Swapping residues in a nanobody against guanylate kinase

The target is guanylate kinase from an Acidobacteriota bacterium: MEKANLFIVTAPSGAGKTTLLKRLLRDIDNLIFSVSYTTRPPRDGERHGRDYFFSTVKEFKELRDRGEFLEWAEVHGNYYATSRSFVMSHIKKGIDVVLDIDVAGAEQVRQKMKDALSIFIVPPSLEALRERLVNRNKDTTEVIERRLANASSELKMARDFNFILVNDDLDRCYANLKSVFLVSRLKKEQTVRKIQRMIENYS

The starting nanobody, numbered sequentially rather than by an antibody scheme: QVQLVESGGGLVQPRGSLRLSCAASGFGFVVPGVSWYRQAPGKEREMVSTIIFFGSPPNYSDSVKGRFTISRDNAKNTVYLHMNSLKPEDTAVYYCNALNRFDDPWGQGTQVTVSS

Modelled complex:
């Protein structure tokens, strides 16, 4: 049975992850974005099944207790989780799956799925990240400093990831991100078996 | 990226039935699901039904619940909206839209007209 790849993409806030993922999902085929569960109420314009599977806390805990989640976390009073059955059903059908989760979620998934391919996207420096956060002009100095401290902590965890990509140039970072996904398809077990069968047929 | 094409609209009598099709081109449905929407003249576009290909029963707006059924053809890259007991107020342009994480444009839709 042929299995596709599970990819984990993690980045600190402001590192350009959303722009890169949007481009990737438009550009390569046979790749699906994993829709997370959340207990947070939907914001304006968010849709169930697209942005999140929105649930009540009661429904979330029932799913958790039944073993439905590959990873879950509480963030600022709301729960978030990755669906095991969503991921496994697509991978079994030969469809690559990408997760957009934090470092703690990535660790949970890596422990349960050794073959998951993890990618950490970093800004070129903490100074560059600070500039991007300040330029958004939506946060107080105190909030920005907290985000920078969080990003610094997350960067220490990046060494546990299979790939680290620096987003100093969007197009170059995207080319590297796309390469990780495409190369991983070339080394799949079914490709190796196909070549072996070809050799056997000519002997 | 999935591209969806609506078809199957037409003129139908009240209490009649019609089946709309939402066909995926390219590599088929590599999305979590599909929604049908409709827009009557002078009104905002509204959700009609959503099928999530995974783990959830289909969802329906109150105005169509019990009359419309959304389904997926396992062998084909097509989602259907089976419309029964049609009413004049169901007259609208019907659109299907993938549940992509990042924006999809709307197609041209398919016109359903239920005679008054």
């Amino acid at each position: 049975m042929e299995k596709a790849n599970l990819f984990i993409v993690t980045a600190p806030s402001g590192a350009g992850k959303t722009t890169l993922l949007k481009r990737l999902l438009r550009d390569i085929d046979n790749l699906i974005f994993s829709v997370s569960y959340t207990t947070r109420p939907p914001r304006d314009g968010e849709r169930h099944g697209r942005d999140y599977f929105f649930s009540t806390v009661k429904e979330f805990k029932e799913l958790r207790d039944r073993g439905e989640f590959l990873e879950w976390a509480e963030v600022h009073g709301n729960y978030y989780a990755t669906s095991r059955s969503f991921v496994m059903s697509h991978i079994k059908k030969g469809i690559d799956v990408v997760l957009d989760i934090d470092v703690a979620g990535a660790e949970q998934v890596r422990q349960k799925m050794k073959d998951a391919l993890s990618i950490f996207i970093v800004p070129p420096s903490l100074e560059a990240l600070r500039e991007r956060l300040v330029n958004r002009n939506k946060d107080t100095t105190e909030v920005i400093e907290r985000r920078l401290a969080n990003a610094s902590s997350e960067l220490k965890m990046a060494r546990d990831f299979n790939f680290i990509l620096v987003n100093d140039d969007l197009d170059r970072c995207y080319a590297n991100l796309k390469s990780v996904f495409l190369v991983s398809r070339l080394k799949k077990e079914q490709t190796v078996r196909k070549i072996q069968r070809m050799i056997e047929n000519y002997s | 990226q999935v591209q969806l094409v609506e078809s199957g609209g037409g003129l139908v009598q009240p209490r009649g039935s019609l089946r709309l099709s939402c066909a995926a081109s390219g590599f088929g449905f590599v999305v979590p699901g599909v929604s049908w929407y409709r827009q009557a003249p002078g009104k905002e576009r509204e959700m009609v039904s959503t099928i999530i290909f995974f783990g959830s029963p289909p969802n329906y707006s109150d105005s169509v619940k019990g009359r419309f059924t959304i389904s997926r053809d396992n062998a084909k890259n097509t989602v259907y909206l089976h419309m029964n007991s049609l009413k004049p107020e169901d007259t609208a342009v019907y659109y299907c839209n993938a549940l992509n994480r990042f924006d999809d444009p709307w197609g041209q839709g398919t016109q359903v007209t239920v005679s008054s």

Every structure and binding change below is a computer prediction, not a measurement.

Q: Design 1 makes the swap P32N in CDR1 of the starting binder, our first reference. The proline rests against target V35 and F86. Does P32N reduce predicted affinity?

A: No, it raises it. N32 hydrogen-bonds to the backbone of target G49, and the nearby binder residues G28 and F29 gain contacts, although F27 loses one. Asparagine probably helps by offering a hydrogen bond that proline cannot make. Design 1 becomes the reference.

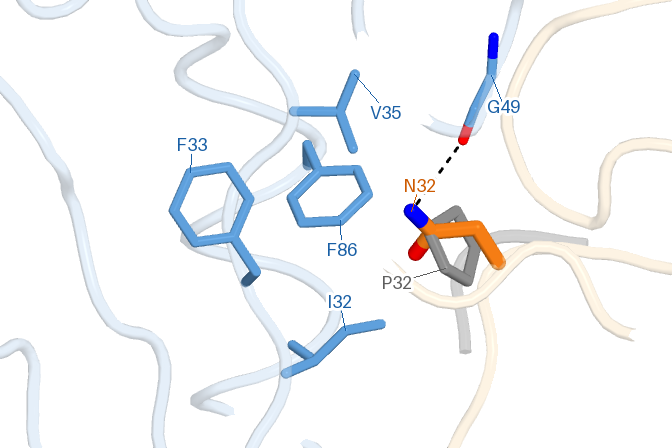
P32N near target V35, G49 and F86, with the old side chain gray, the new one orange and target residues blue. Only one of the repeated predictions is pictured each time, with dashes for its possible hydrogen bonds; the text counts only contacts that most of the models share.

Q: Design 2 tries F27W in CDR1, where the phenylalanine only grazes target D29. Is this variant predicted to bind more tightly than the reference?

A: No, predicted binding is essentially unchanged. Tryptophan also just brushes target D29, so the larger ring seems to find no extra surface. The swap is not kept.

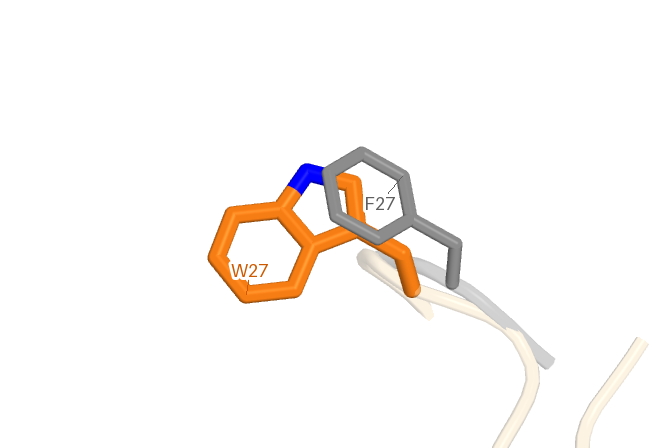
F27W, with no target residue close enough to be drawn.

Q: Design 3 combines F27W with L99A in CDR3. Binder F27 skims target D29, and L99 lies against target R50. Does the pair leave predicted affinity intact?

A: No, it drops sharply. The binder can no longer be placed reliably, so there are no new contacts to read. Since F27W alone is neutral, L99A is the likely cause, perhaps because alanine is too short to cover the hydrocarbon stem of target R50. Design 1 remains the reference.

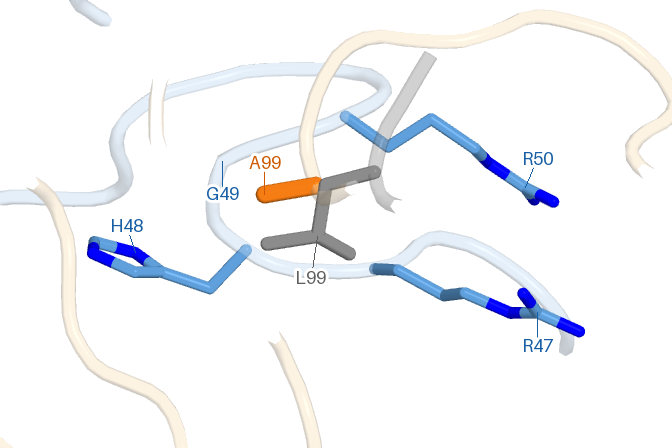
L99A beside target R47, H48, G49 and R50.

Q: Design 4 pairs G55L in CDR2 with D103Q in CDR3. The glycine has no lasting target contact, while the aspartate forms a salt bridge with target R26. Is predicted binding increased, decreased or unchanged?

A: Increased. L55 settles against target H48 and F53, and binder F54 now reaches target F53 too. Q103 gives up the salt bridge but stays against target R26 and hydrogen-bonds to the backbone of target L25. Binder D104 loses touch with target R50. Either the added hydrophobic contact or the hydrogen bond could explain the gain. Both swaps are carried forward as the new reference.

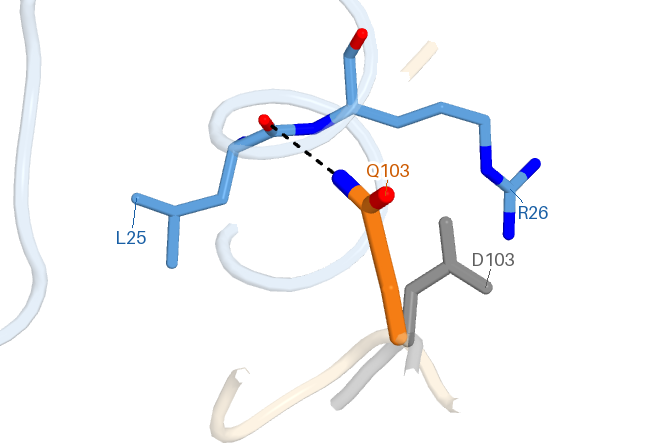
D103Q beside target L25 and R26.

Q: Design 5 makes L55V, shortening the leucine that touches target H48 and F53. Should I expect a boost in binding?

A: No, expect a decline. V55 keeps target F53 but misses H48, and binder L99 loses target G49. Leucine's extra reach probably lets it span both rings. Design 4 stays the reference.

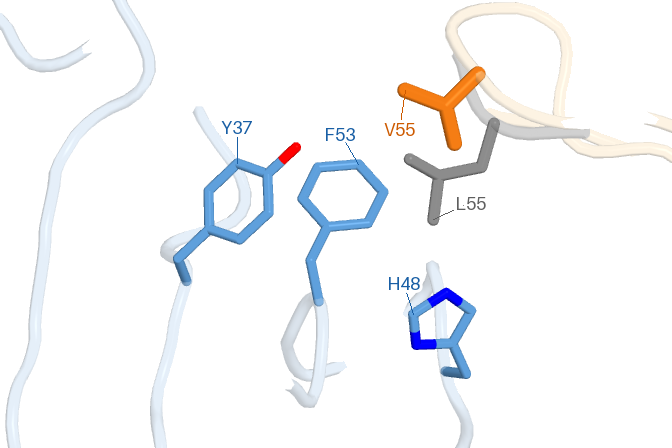
L55V near target Y37, H48 and F53.

Q: Design 6 introduces N100R in CDR3, where the asparagine makes only glancing contact with target R50. Does N100R reduce predicted affinity?

A: No, it raises it. R100 hydrogen-bonds to the backbone of target L25 and L31, while binder F27 gains target D27 and binder F102 gains target T18. Arginine's length and hydrogen-bond donors probably let it reach carbonyl oxygens that asparagine cannot. Design 6 becomes the reference.

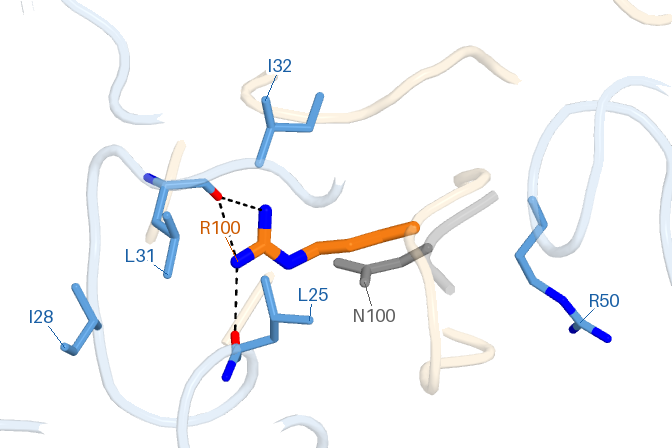
N100R among target L25, I28, L31, I32 and R50.

Q: Design 7 makes L99G and R101F in CDR3. Binder L99 contacts target G49 and R50, while R101 lies against target F33 and forms a salt bridge with D51. Is this variant predicted to bind more tightly than the reference?

A: No, predicted binding is much weaker. The binder shifts, leaving G99 with only a faint touch on target R50. F101 meets target L21, K22, L25 and F33, and its backbone hydrogen-bonds to target R26, but the salt bridge is gone. So is the hydrogen bond from binder S35 to target R47, though binder Y37 gains bonds to target R47 and R50. The swaps are not separated here, but design 3 suggests that shrinking L99 is costly. Neither is kept.

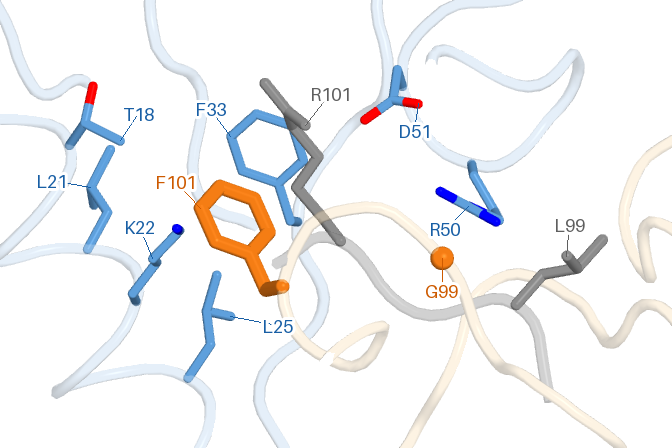
R101F and L99G with target L21, K22, L25, F33, R50 and D51.

Q: Design 8 tries F54E in CDR2. The phenylalanine nestles among target Y37, F53, S83, S85 and F86. Does F54E leave predicted affinity intact?

A: No, it drops. E54 forms a salt bridge with target K93 but abandons the ring's contacts, and binder I52 and L55 lose target G49 and H48, respectively. An exposed charge pair is probably poor compensation for a ring seated among aromatic residues. F54 stays.

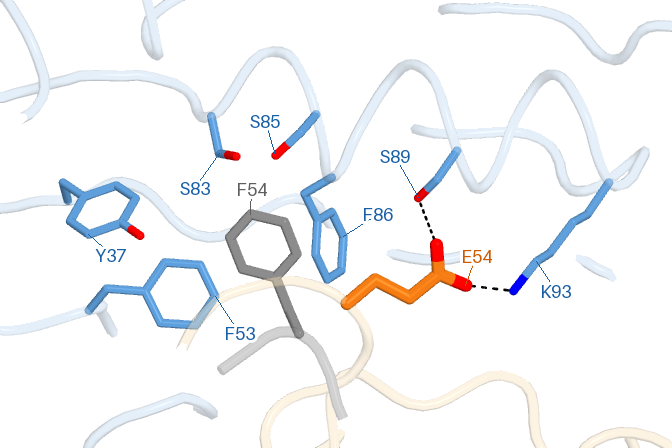
F54E near target Y37, F53, S83, S85, F86 and K93.

Q: Design 9 makes F27L. In the current reference, this phenylalanine lies along target R26, D27, I28 and D29. Is predicted binding increased, decreased or unchanged?

A: Essentially unchanged. L27 only grazes target D29, but binder F29 picks up target I28 and D29, and binder G28 makes a backbone hydrogen bond with target N30. These neighbours may make up for the missing ring. The reference is retained.

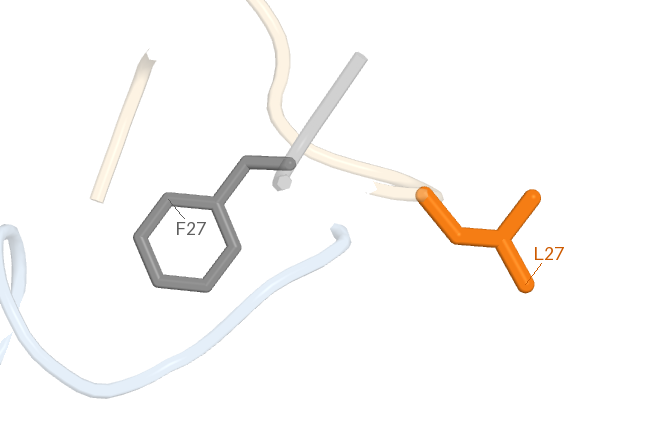
F27L, with the old binder laid onto the new pose and no target residue close enough to be drawn.

Q: Design 10 makes F27Y, adding a hydroxyl to the same ring along target R26 to D29. Should I expect a boost in binding?

A: No, expect a decline. Y27 keeps just a light contact with target D29. Binder G28 again bonds to target N30, but binder Q103 loses its hydrogen bond to target L25, and binder L99 loses target G49. Leucine gives up the same ring contacts without penalty, so the cost may lie in the disturbed CDR3, though the contacts do not show why a hydroxyl would cause that. F27 stays.

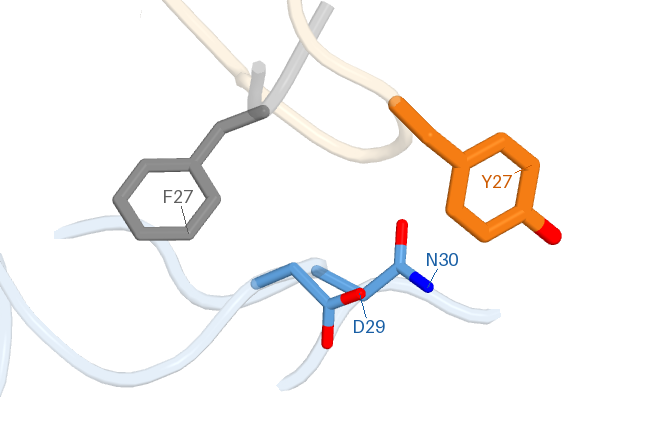
F27Y near target D29 and N30, with the old binder laid onto the new pose.

Q: Design 11 tries N32L. The asparagine hydrogen-bonds to the backbone of target G49 and touches target F86. Does N32L reduce predicted affinity?

A: Yes, it reduces it greatly. L32 contacts target I32, V35, R50 and F86 but cannot make that hydrogen bond. Binder R100 also loses its bond to target L31, and binder L99 moves from target G49 to R47, although binder R101 gains a salt bridge with target D100. With both proline and leucine behind asparagine, the polar link seems to matter more here than hydrophobic contact. N32 stays.

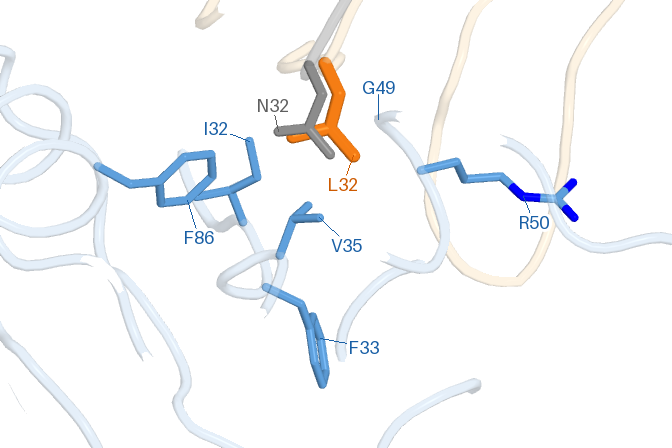
N32L among target I32, V35, G49, R50 and F86.

Q: Design 12 makes S35T in CDR1, where the serine hydrogen-bonds to target R47. Is this variant predicted to bind more tightly than the reference?

A: No, predicted binding is essentially unchanged. T35 makes the same hydrogen bond, probably because it retains a hydroxyl. Binder L99 loses target G49 at no evident cost, so that contact alone is unlikely to explain the earlier declines. The swap is not kept.

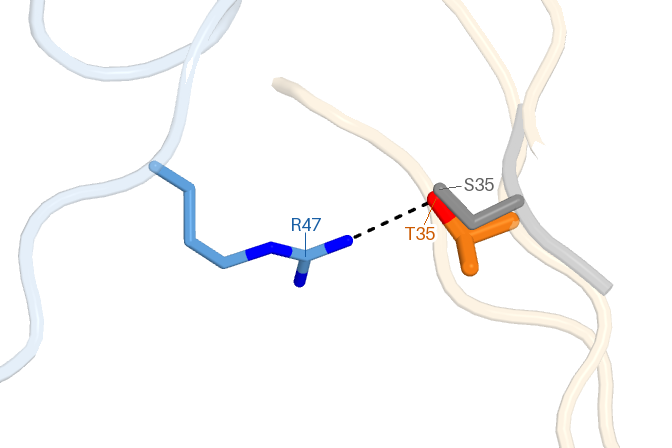
S35T beside target R47.

Q: Design 13 tries D104V in CDR3, where the aspartate forms a salt bridge with target R50. Does D104V leave predicted affinity intact?

A: No, it falls steeply, and no dependable binding pose emerges. Valine cannot pair with arginine, and its branched, nonpolar side chain may also reshape the loop. Without a pose, these explanations cannot be told apart. D104 stays.

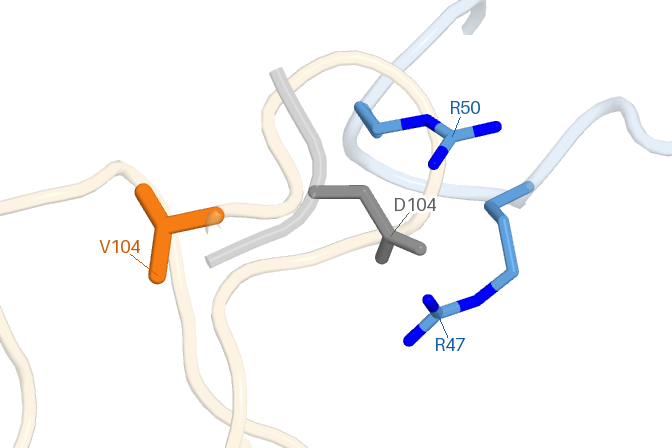
D104V near target R47 and R50, with the variant laid onto the earlier design's pose.

Q: Design 14 makes R101T, replacing the arginine that touches target F33 and pairs with D51. Is predicted binding increased, decreased or unchanged?

A: About unchanged. T101 keeps target F33 and hydrogen-bonds to the backbone of target R50. The salt bridge to target D51 appears replaceable, which adds to the suspicion of L99G in design 7. The reference stands.

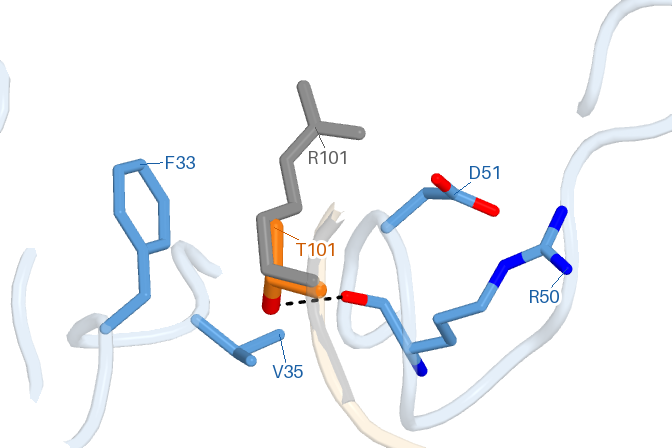
R101T near target F33, V35, R50 and D51.

Q: Design 15 makes R101M at that same contact with target F33 and D51. Should I expect a boost in binding?

A: No, expect no real change. M101 lies against target L25, F33 and D51, and this nonpolar contact may offset the lost charge pair. The bridge between binder D104 and target R50 also disappears, so its loss alone probably does not explain the result of D104V. The swap is not kept.

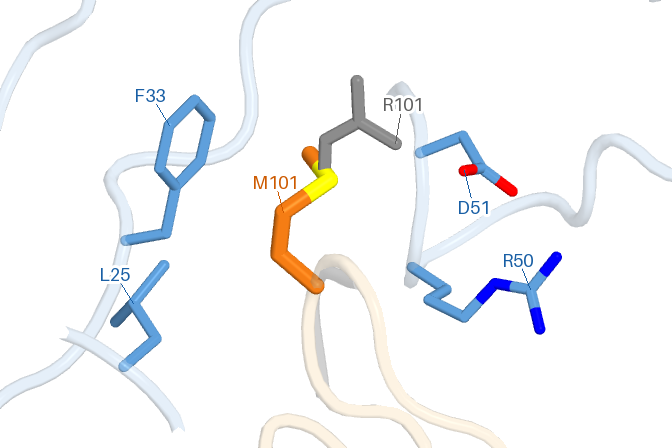
R101M near target L25, F33, R50 and D51.

The best overall is design 6, which carries P32N, G55L, N100R and D103Q and is predicted to bind far better than the start: QVQLVESGGGLVQPRGSLRLSCAASGFGFVVNGVSWYRQAPGKEREMVSTIIFFLSPPNYSDSVKGRFTISRDNAKNTVYLHMNSLKPEDTAVYYCNALRRFQDPWGQGTQVTVSS

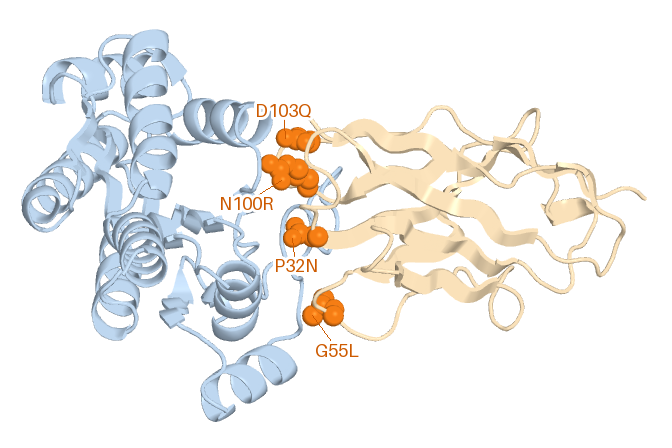
The whole final complex, with the target pale blue, the binder pale orange and side chains that differ from the start as orange spheres.

Against this target, the predictions favor polar side chains that reach its backbone: binder N32 to target G49, and binder R100 to target L25 and L31. Binder Q103 also bonds to target L25, though its benefit is never isolated. They favor substantial hydrophobic side chains too, with binder F54 among target Y37, F53 and F86, binder L55 across target H48 and F53, and binder L99 against target G49 and R50. Aspartate is worth keeping at binder 104. Binder F102, against target T18, L21, K22, L25 and F33, looks important but is untested.

There is latitude at binder 35 for serine or threonine, at 101 for arginine, threonine or methionine, and at 27 for leucine or, in an earlier background, tryptophan. The predictions argue against tyrosine at binder 27, leucine at 32, glutamate at 54, valine at 55 or 104 and, most likely, very small residues at 99.